Student: The target is CRISPR-associated protein Cas2 from unclassified Gammaproteobacteria.

Target sequence: MKYAVVINLDYSSHPQALLGRLWQDIKHGMEEAGFARDGRCFTIQLPREQACALARSVMEQLAAQSEYHAHHIHSYLKDFYGYDVSATTNLLVAPLDGIVVRQERED

Starting nanobody binder: QVQLQESGGGLVQAGGSLRLSCKASGITSGLLLYTWYRQAPGKERELVALIYGERLTYTVDSVKGRFTISRDNVQNTVYLEMNNLKPEDTAVYYCNAFDSVTFRNYWGQGTQVTVSS

Predicted structure:
């Protein structure tokens, strides 16, 4: 099972220099926790609950650092969400003729 | 190839403490992620805490500050220290290990924790 976590910073509302440092710390923390990165998307071979808990632990660890302690680190985030990659459709692969595949959300 | 054995459960009064253990045996080199789950009667199994590597941990809000997860790599054992126990903590506690090499999950048989009021 493969899970994705998307992290986007709110560059429209905060100084770029400040968010640049935070982004480097996020990249490092997520990769140290075993996530593979493609841009702002971090993937890992784990079920939803474990992947989400692990990503939250990275953010909690960052929030505890002195540089970020006096700030609400989540206020710098535009997006912090996850989805199940195994339920996605690869549009580079042709669909079966006459068949429509309906994806269902995993709860 | 991997076996997990939970221990340390039992009956305890509210406000008390227990330490659960999860000992891993077999081919354990790929086991970086351990997770404690619990399941109360009539409820779904829920994640309680996890540890990745040596120091990256997470506990859910309902037990944050009361439960601590840790590991001993020499003993291949993961612990869940449970303090200030409450009746709502009553459940069967399960250890899960995820093998990052084989992508397999391993489960223990569970250990019962009962907290009386």
């Amino acid at each position: 099972m493969k899970y994705a976590v998307v992290i986007n910073l709110d560059y429209s509302s905060h100084p770029q220099a400040l968010l640049g440092r935070l982004w480097q710390d996020i990249k490092h923390g997520m990769e140290e926790a075993g996530f593979a990165r493609d841009g702002r998307c971090f993937t890992i071979q784990l079920p939803r609950e474990q992947a989400c808990a692990l990503a939250r632990s990275v953010m909690e660890q960052l929030a505890a650092q002195s540089e970020y302690h006096a700030h609400h680190i989540h206020s710098y985030l535009k997006d912090f969400y996850g989805y199940d990659v195994s339920a996605t459709t690869n549009l580079l692969v042709a669909p079966l003729d006459g068949i429509v595949v309906r994806q269902e959300r995993e709860d | 190839q991997v076996q997990l054995q939970e221990s340390g459960g039992g009956l305890v009064q509210a406000g008390g403490s227990l330490r659960l253990s999860c000992k891993a045996s077999g081919i354990t080199s790929g086991l970086l992620l351990y997770t404690w789950y619990r399941q109360a009667p009539g409820k779904e199994r829920e994640l309680v805490a996890l540890i990745y590597g040596e120091r990256l941990t997470y506990t859910v809000d309902s037990v944050k500050g009361r439960f601590t997860i840790s590991r001993d790599n020499v003993q291949n054992t993961v612990y869940l220290e449970m303090n200030n126990l409450k009746p709502e903590d009553t459940a069967v506690y399960y250890c899960n290990a995820f093998d990052s090499v084989t992508f397999r999950n391993y489960w223990g048989q569970g250990t019962q924790v009962t907290v009386s009021s």

All structures and binding outcomes here are computed predictions, not measurements.

The first mutant changes binder tyrosine 58 to tryptophan. The tyrosine rests against target Ala53, Arg56, Ser57 and Glu60. Is predicted binding better or worse?

Tutor: Far worse. No reliable binding arrangement emerges, perhaps because the double ring is too bulky for this stretch of target helix.

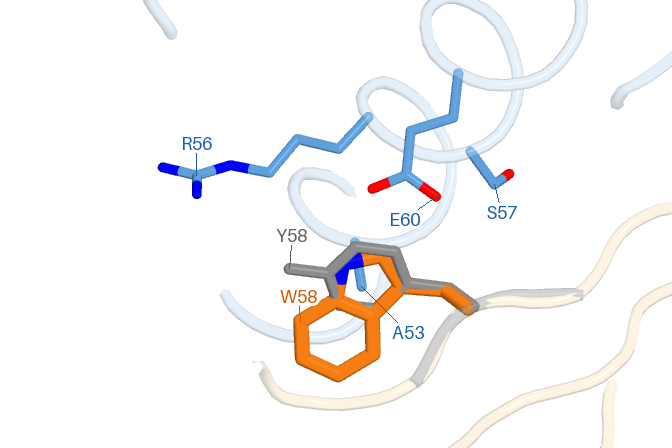
Tyrosine 58 to tryptophan, overlaid on the earlier pose, with the old side chain gray, the new one orange, and target Ala53, Arg56, Ser57 and Glu60 blue. Throughout, dashed lines are the polar contacts of just the one model drawn; the text goes by what most predictions agree on, which may be fewer bonds.

Student: Binder Thr35 hydrogen-bonds to target Gln50. Does threonine 35 to tyrosine give tighter predicted binding?

Tutor: No, much weaker, and the binder's placement becomes uncertain. Tyrosine keeps a hydroxyl but probably holds it too far out to serve that bond.

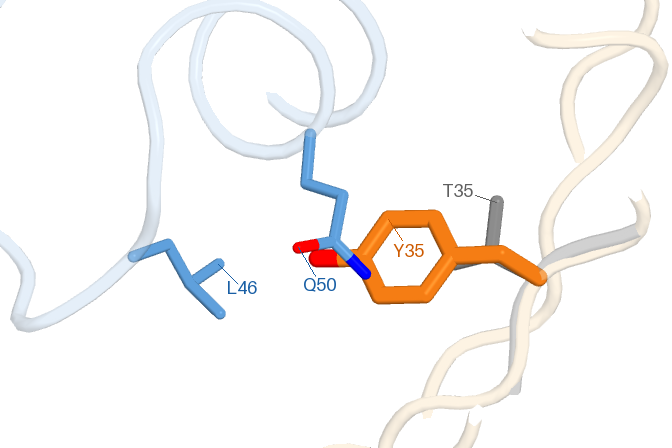
Threonine 35 to tyrosine, overlaid near target Leu46 and Gln50.

Student: Would changing binder tyrosine 58 to aspartate, removing the ring from the target helix, be better or worse?

Tutor: Far worse in the prediction, with no convincing complex. Aspartate offers little packing surface, and target Glu60 may repel its charge.

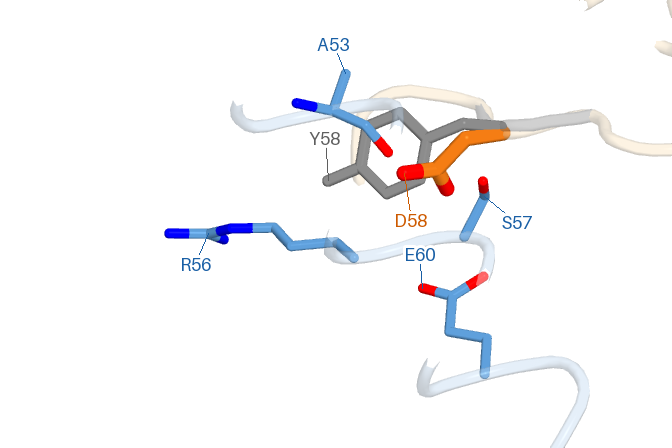
Tyrosine 58 to aspartate, overlaid near target Ala53, Arg56, Ser57 and Glu60.

Student: Explain what tyrosine 58 to isoleucine does at that same contact.

Tutor: It severely impairs predicted binding, leaving no dependable fit. Hydrophobicity alone seems a poor substitute for a flat ring with a hydroxyl.

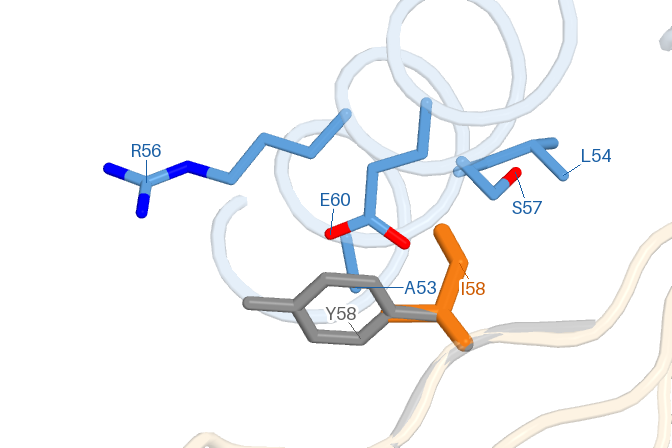
Tyrosine 58 to isoleucine, overlaid near target Ala53, Arg56, Ser57 and Glu60.

Student: Binder Leu50 touches target Gln50 and Ala53. How does predicted affinity change with leucine 50 to tyrosine?

Tutor: It falls sharply, and the binder has no clear placement. The space against the target helix may be too shallow for a ring.

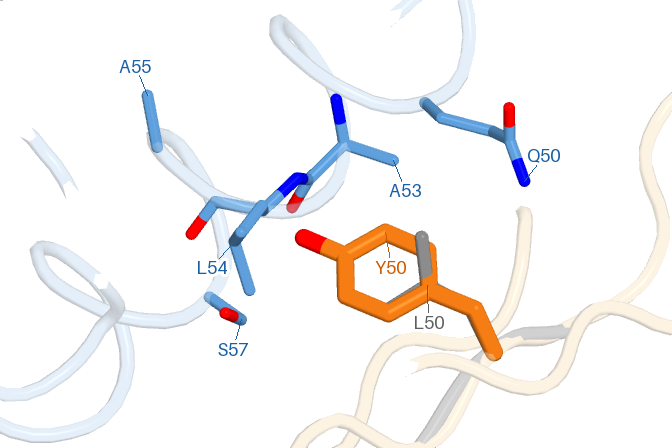
Leucine 50 to tyrosine, overlaid near target Gln50, Ala53 and Leu54.

Student: Binder Tyr52 lies against target Ala33 and Leu54. Tell me whether tyrosine 52 to serine is better or worse.

Tutor: Neither; predicted binding looks about equal. Serine only grazes those residues, which suggests the ring is dispensable. The starting sequence remains the working design.

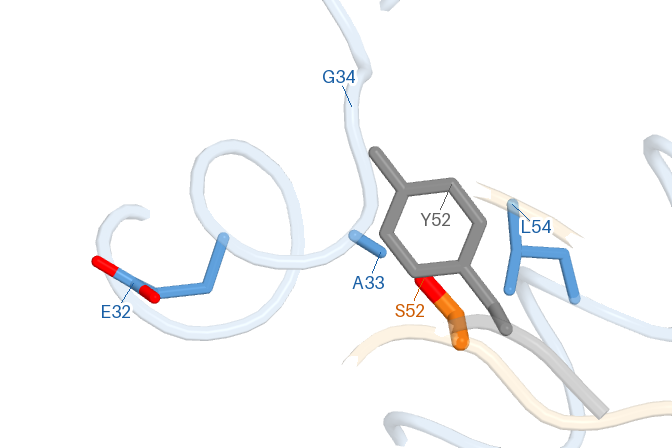
Tyrosine 52 to serine beside target Ala33 and Leu54.

Student: Binder Leu56 contacts target Ala33, Leu54, Ser57 and Val58. Is the leucine 56 to tyrosine mutant expected to bind more tightly?

Tutor: Yes, and it becomes the working design. On the target, tyrosine gives up Leu54, keeps the other contacts and reaches Gly29, Glu32 and Gln61, hydrogen-bonding to Glu32. Broader coverage of the helices and a polar tip probably explain the gain.

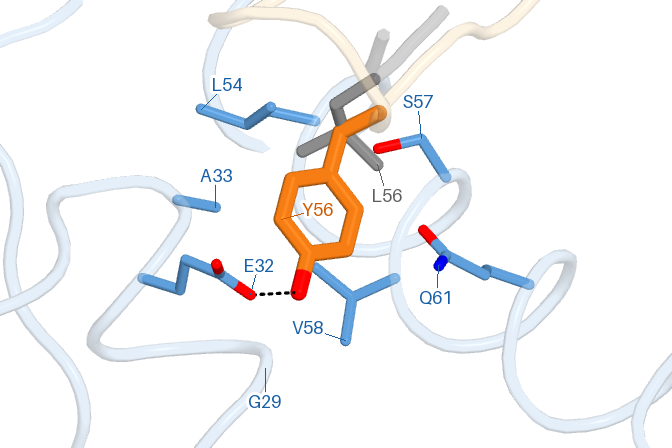
Leucine 56 to tyrosine among target Gly29, Glu32, Ala33, Ser57, Val58 and Gln61.

Student: Would changing binder threonine 35 to leucine, at the hydrogen bond to target Gln50, be better or worse?

Tutor: Predicted binding is far worse than the working design's, with no trustworthy arrangement. Leucine's side chain cannot hydrogen-bond, and it may also crowd the glutamine.

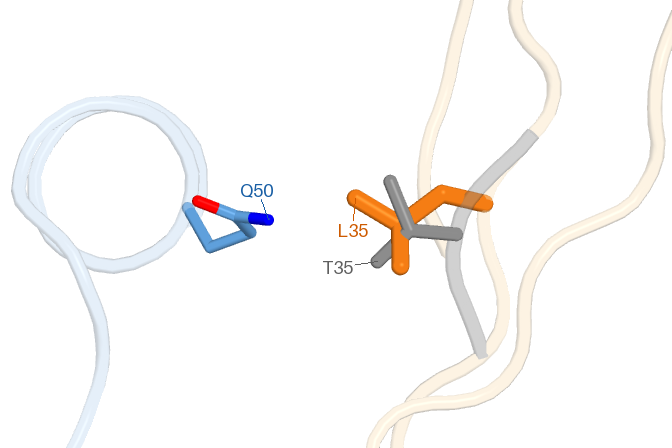
Threonine 35 to leucine beside target Gln50.

Student: In the working design, binder Arg55 forms a salt bridge with target Glu32 and touches Gln61. What does arginine 55 to glycine do?

Tutor: It greatly weakens modelled binding. The salt bridge disappears, and glycine scarcely reaches target Gln61. Losing the charge pair is the likely cost, perhaps along with a floppier loop.

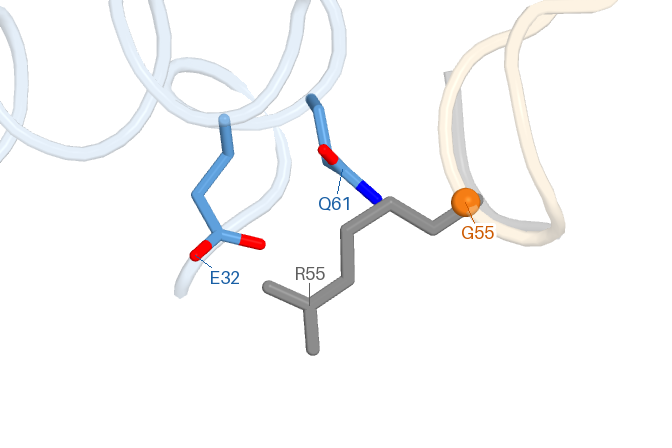
Arginine 55 to glycine beside target Glu32 and Gln61.

Student: Binder Leu50 now touches target Gln50, Ala53 and Leu54. Describe the effect of leucine 50 to tyrosine in this background.

Tutor: Predicted affinity again drops steeply, without a credible complex. Binder Tyr56 apparently does nothing to make room for this ring.

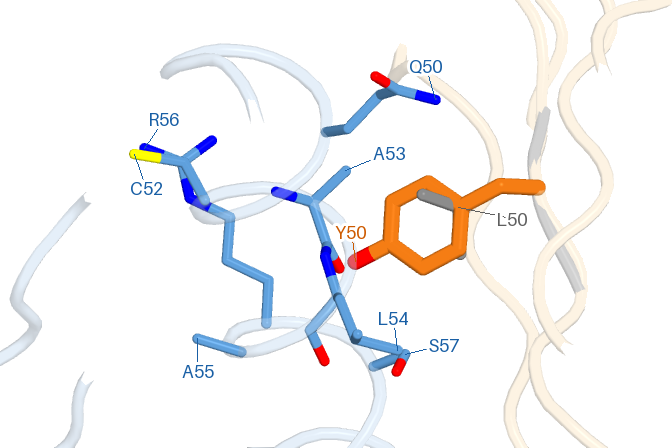
Leucine 50 to tyrosine, overlaid near target Gln50, Ala53, Leu54 and Ser57.

Student: Binder Tyr52 still meets target Ala33 and Leu54. Does tyrosine 52 to valine leave predicted binding better or worse?

Tutor: Far worse, with no settled placement. Since serine is tolerated, losing the ring cannot explain this alone. Valine's branching near the backbone might distort the loop, or a hydroxyl may matter.

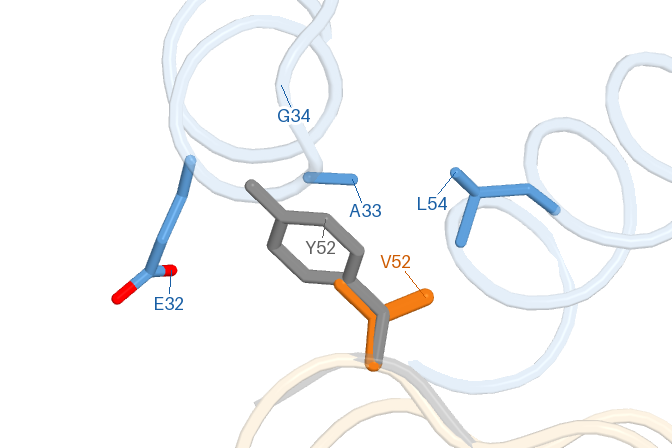
Tyrosine 52 to valine, overlaid near target Ala33 and Leu54.

Student: Binder Phe103 leans on target Gln45. Does phenylalanine 103 to leucine tighten predicted binding?

Tutor: Yes, and the replacement joins Tyr56 in the working design. Leucine only brushes target Gln45, so the contacts do not explain the improvement.

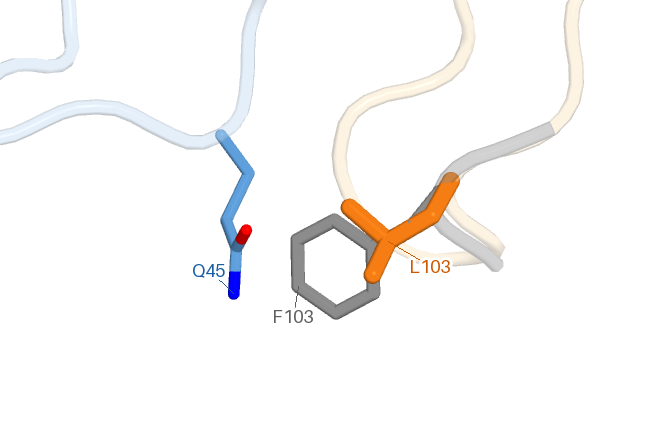
Phenylalanine 103 to leucine beside target Gln45.

Student: Binder Asn96 hydrogen-bonds to target Gln50. Would the asparagine 96 to proline mutant fare better or worse?

Tutor: Far worse, and the prediction cannot place it reliably. Proline removes the bonding amide and constrains the backbone; either could be responsible.

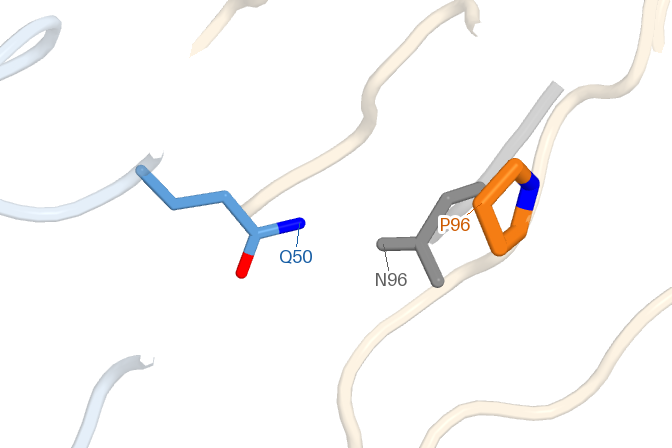
Asparagine 96 to proline beside target Gln50.

Student: Binder Tyr56 hydrogen-bonds to target Glu32 and also contacts Ala33, Ser57, Val58 and Gln61. Explain what tyrosine 56 to tryptophan does.

Tutor: It impairs predicted binding. Tryptophan keeps that packing and adds target Gly29, but loses the hydrogen bond. Elsewhere, binder Arg55 gains a hydrogen bond to target Gln61, and binder Phe98 meets target Gln45. These additions apparently cannot make up for tyrosine's hydroxyl.

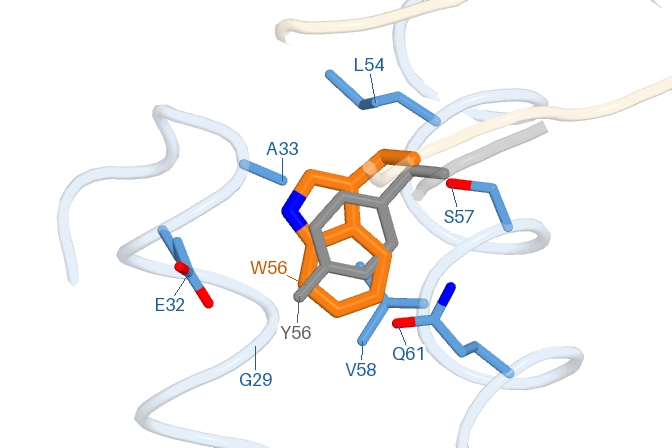
Tyrosine 56 to tryptophan among target Gly29, Glu32, Ala33, Ser57, Val58 and Gln61.

Student: Binder Asn105 has no consistent contact with the target. How does predicted affinity respond to asparagine 105 to phenylalanine?

Tutor: It rises, and the working design takes on this replacement too. The ring settles against Leu46 and Pro47 in a target loop, probably burying nonpolar surface that asparagine leaves exposed.

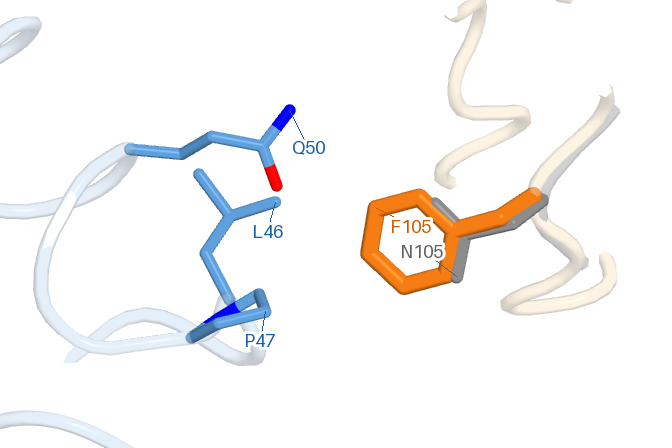
Asparagine 105 to phenylalanine beside target Leu46, Pro47 and Gln50.

Student: Binder Tyr56 spans the target helices and bonds to Glu32 there. Tell me whether tyrosine 56 to serine helps or hurts.

Tutor: It hurts predicted binding badly. The binder sits differently, with its Ser56 hydrogen-bonding to target Glu49 and Gln50. Serine is presumably too short to supply the original packing and bond.

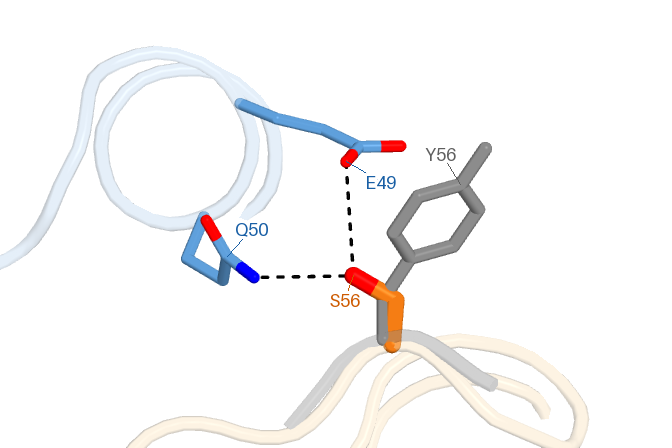
Tyrosine 56 to serine near target Glu49 and Gln50, with the old binder overlaid on the new pose.

Student: Does changing binder threonine 35 to lysine, at its bond to target Gln50, give tighter predicted binding?

Tutor: No, far weaker, with no well-defined complex. Lysine can donate hydrogen bonds, but its length and charge probably suit this site poorly. Like tyrosine and leucine, it is larger than threonine.

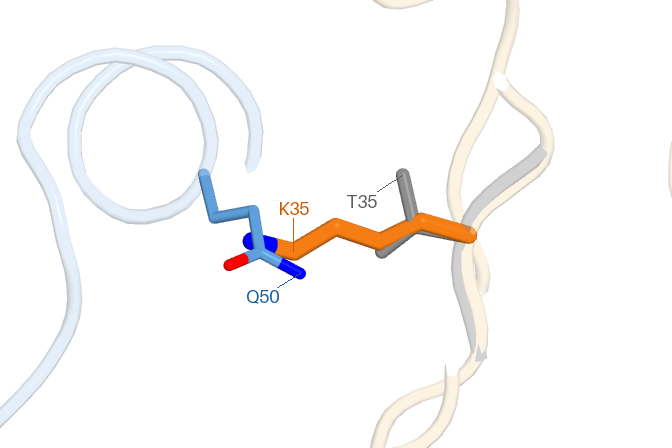
Threonine 35 to lysine, overlaid near target Gln50.

Student: Which design is best overall?

Tutor: The one combining leucine 56 to tyrosine, phenylalanine 103 to leucine and asparagine 105 to phenylalanine. It is predicted to bind far better than the start, with a confidently modelled interface.

Final sequence: QVQLQESGGGLVQAGGSLRLSCKASGITSGLLLYTWYRQAPGKERELVALIYGERYTYTVDSVKGRFTISRDNVQNTVYLEMNNLKPEDTAVYYCNAFDSVTLRFYWGQGTQVTVSS

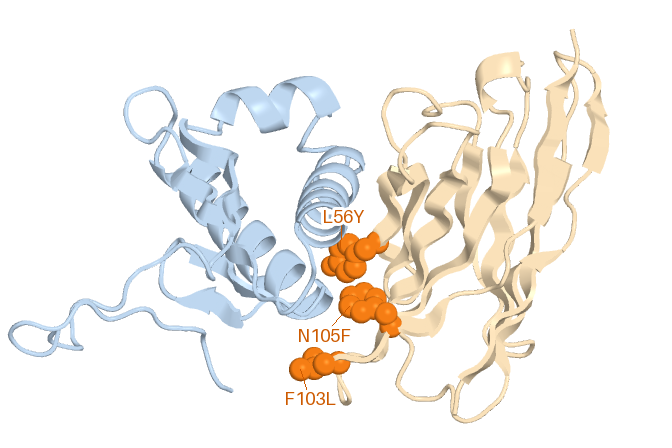
The final complex, with the target pale blue, the binder pale orange and the changed side chains as orange spheres.

Student: What does this target want from a binder?

Tutor: The predictions favor compact polar partners for target Gln50, supplied by binder Thr35 and Asn96. Against the target helices, they favor leucine at binder position 50 and tyrosines at 56 and 58, whose rings pack broadly and which hydrogen-bond to target Glu32 and Arg56, respectively, in the final design. Positive charges complement the target's glutamates: binder Arg55 pairs with target Glu32, and binder Lys64 with target Glu60, though no mutant tests the latter.

Along the target loop, they favor phenylalanine at binder position 105 to cover target Leu46 and Pro47, and leucine over phenylalanine at binder position 103. Binder position 52 accepts tyrosine or serine.

In the binder, the predictions argue against larger residues at 35, tyrosine at 50, valine at 52, glycine at 55 and proline at 96, and against trading Tyr56 or Tyr58 for either tryptophan or a smaller side chain.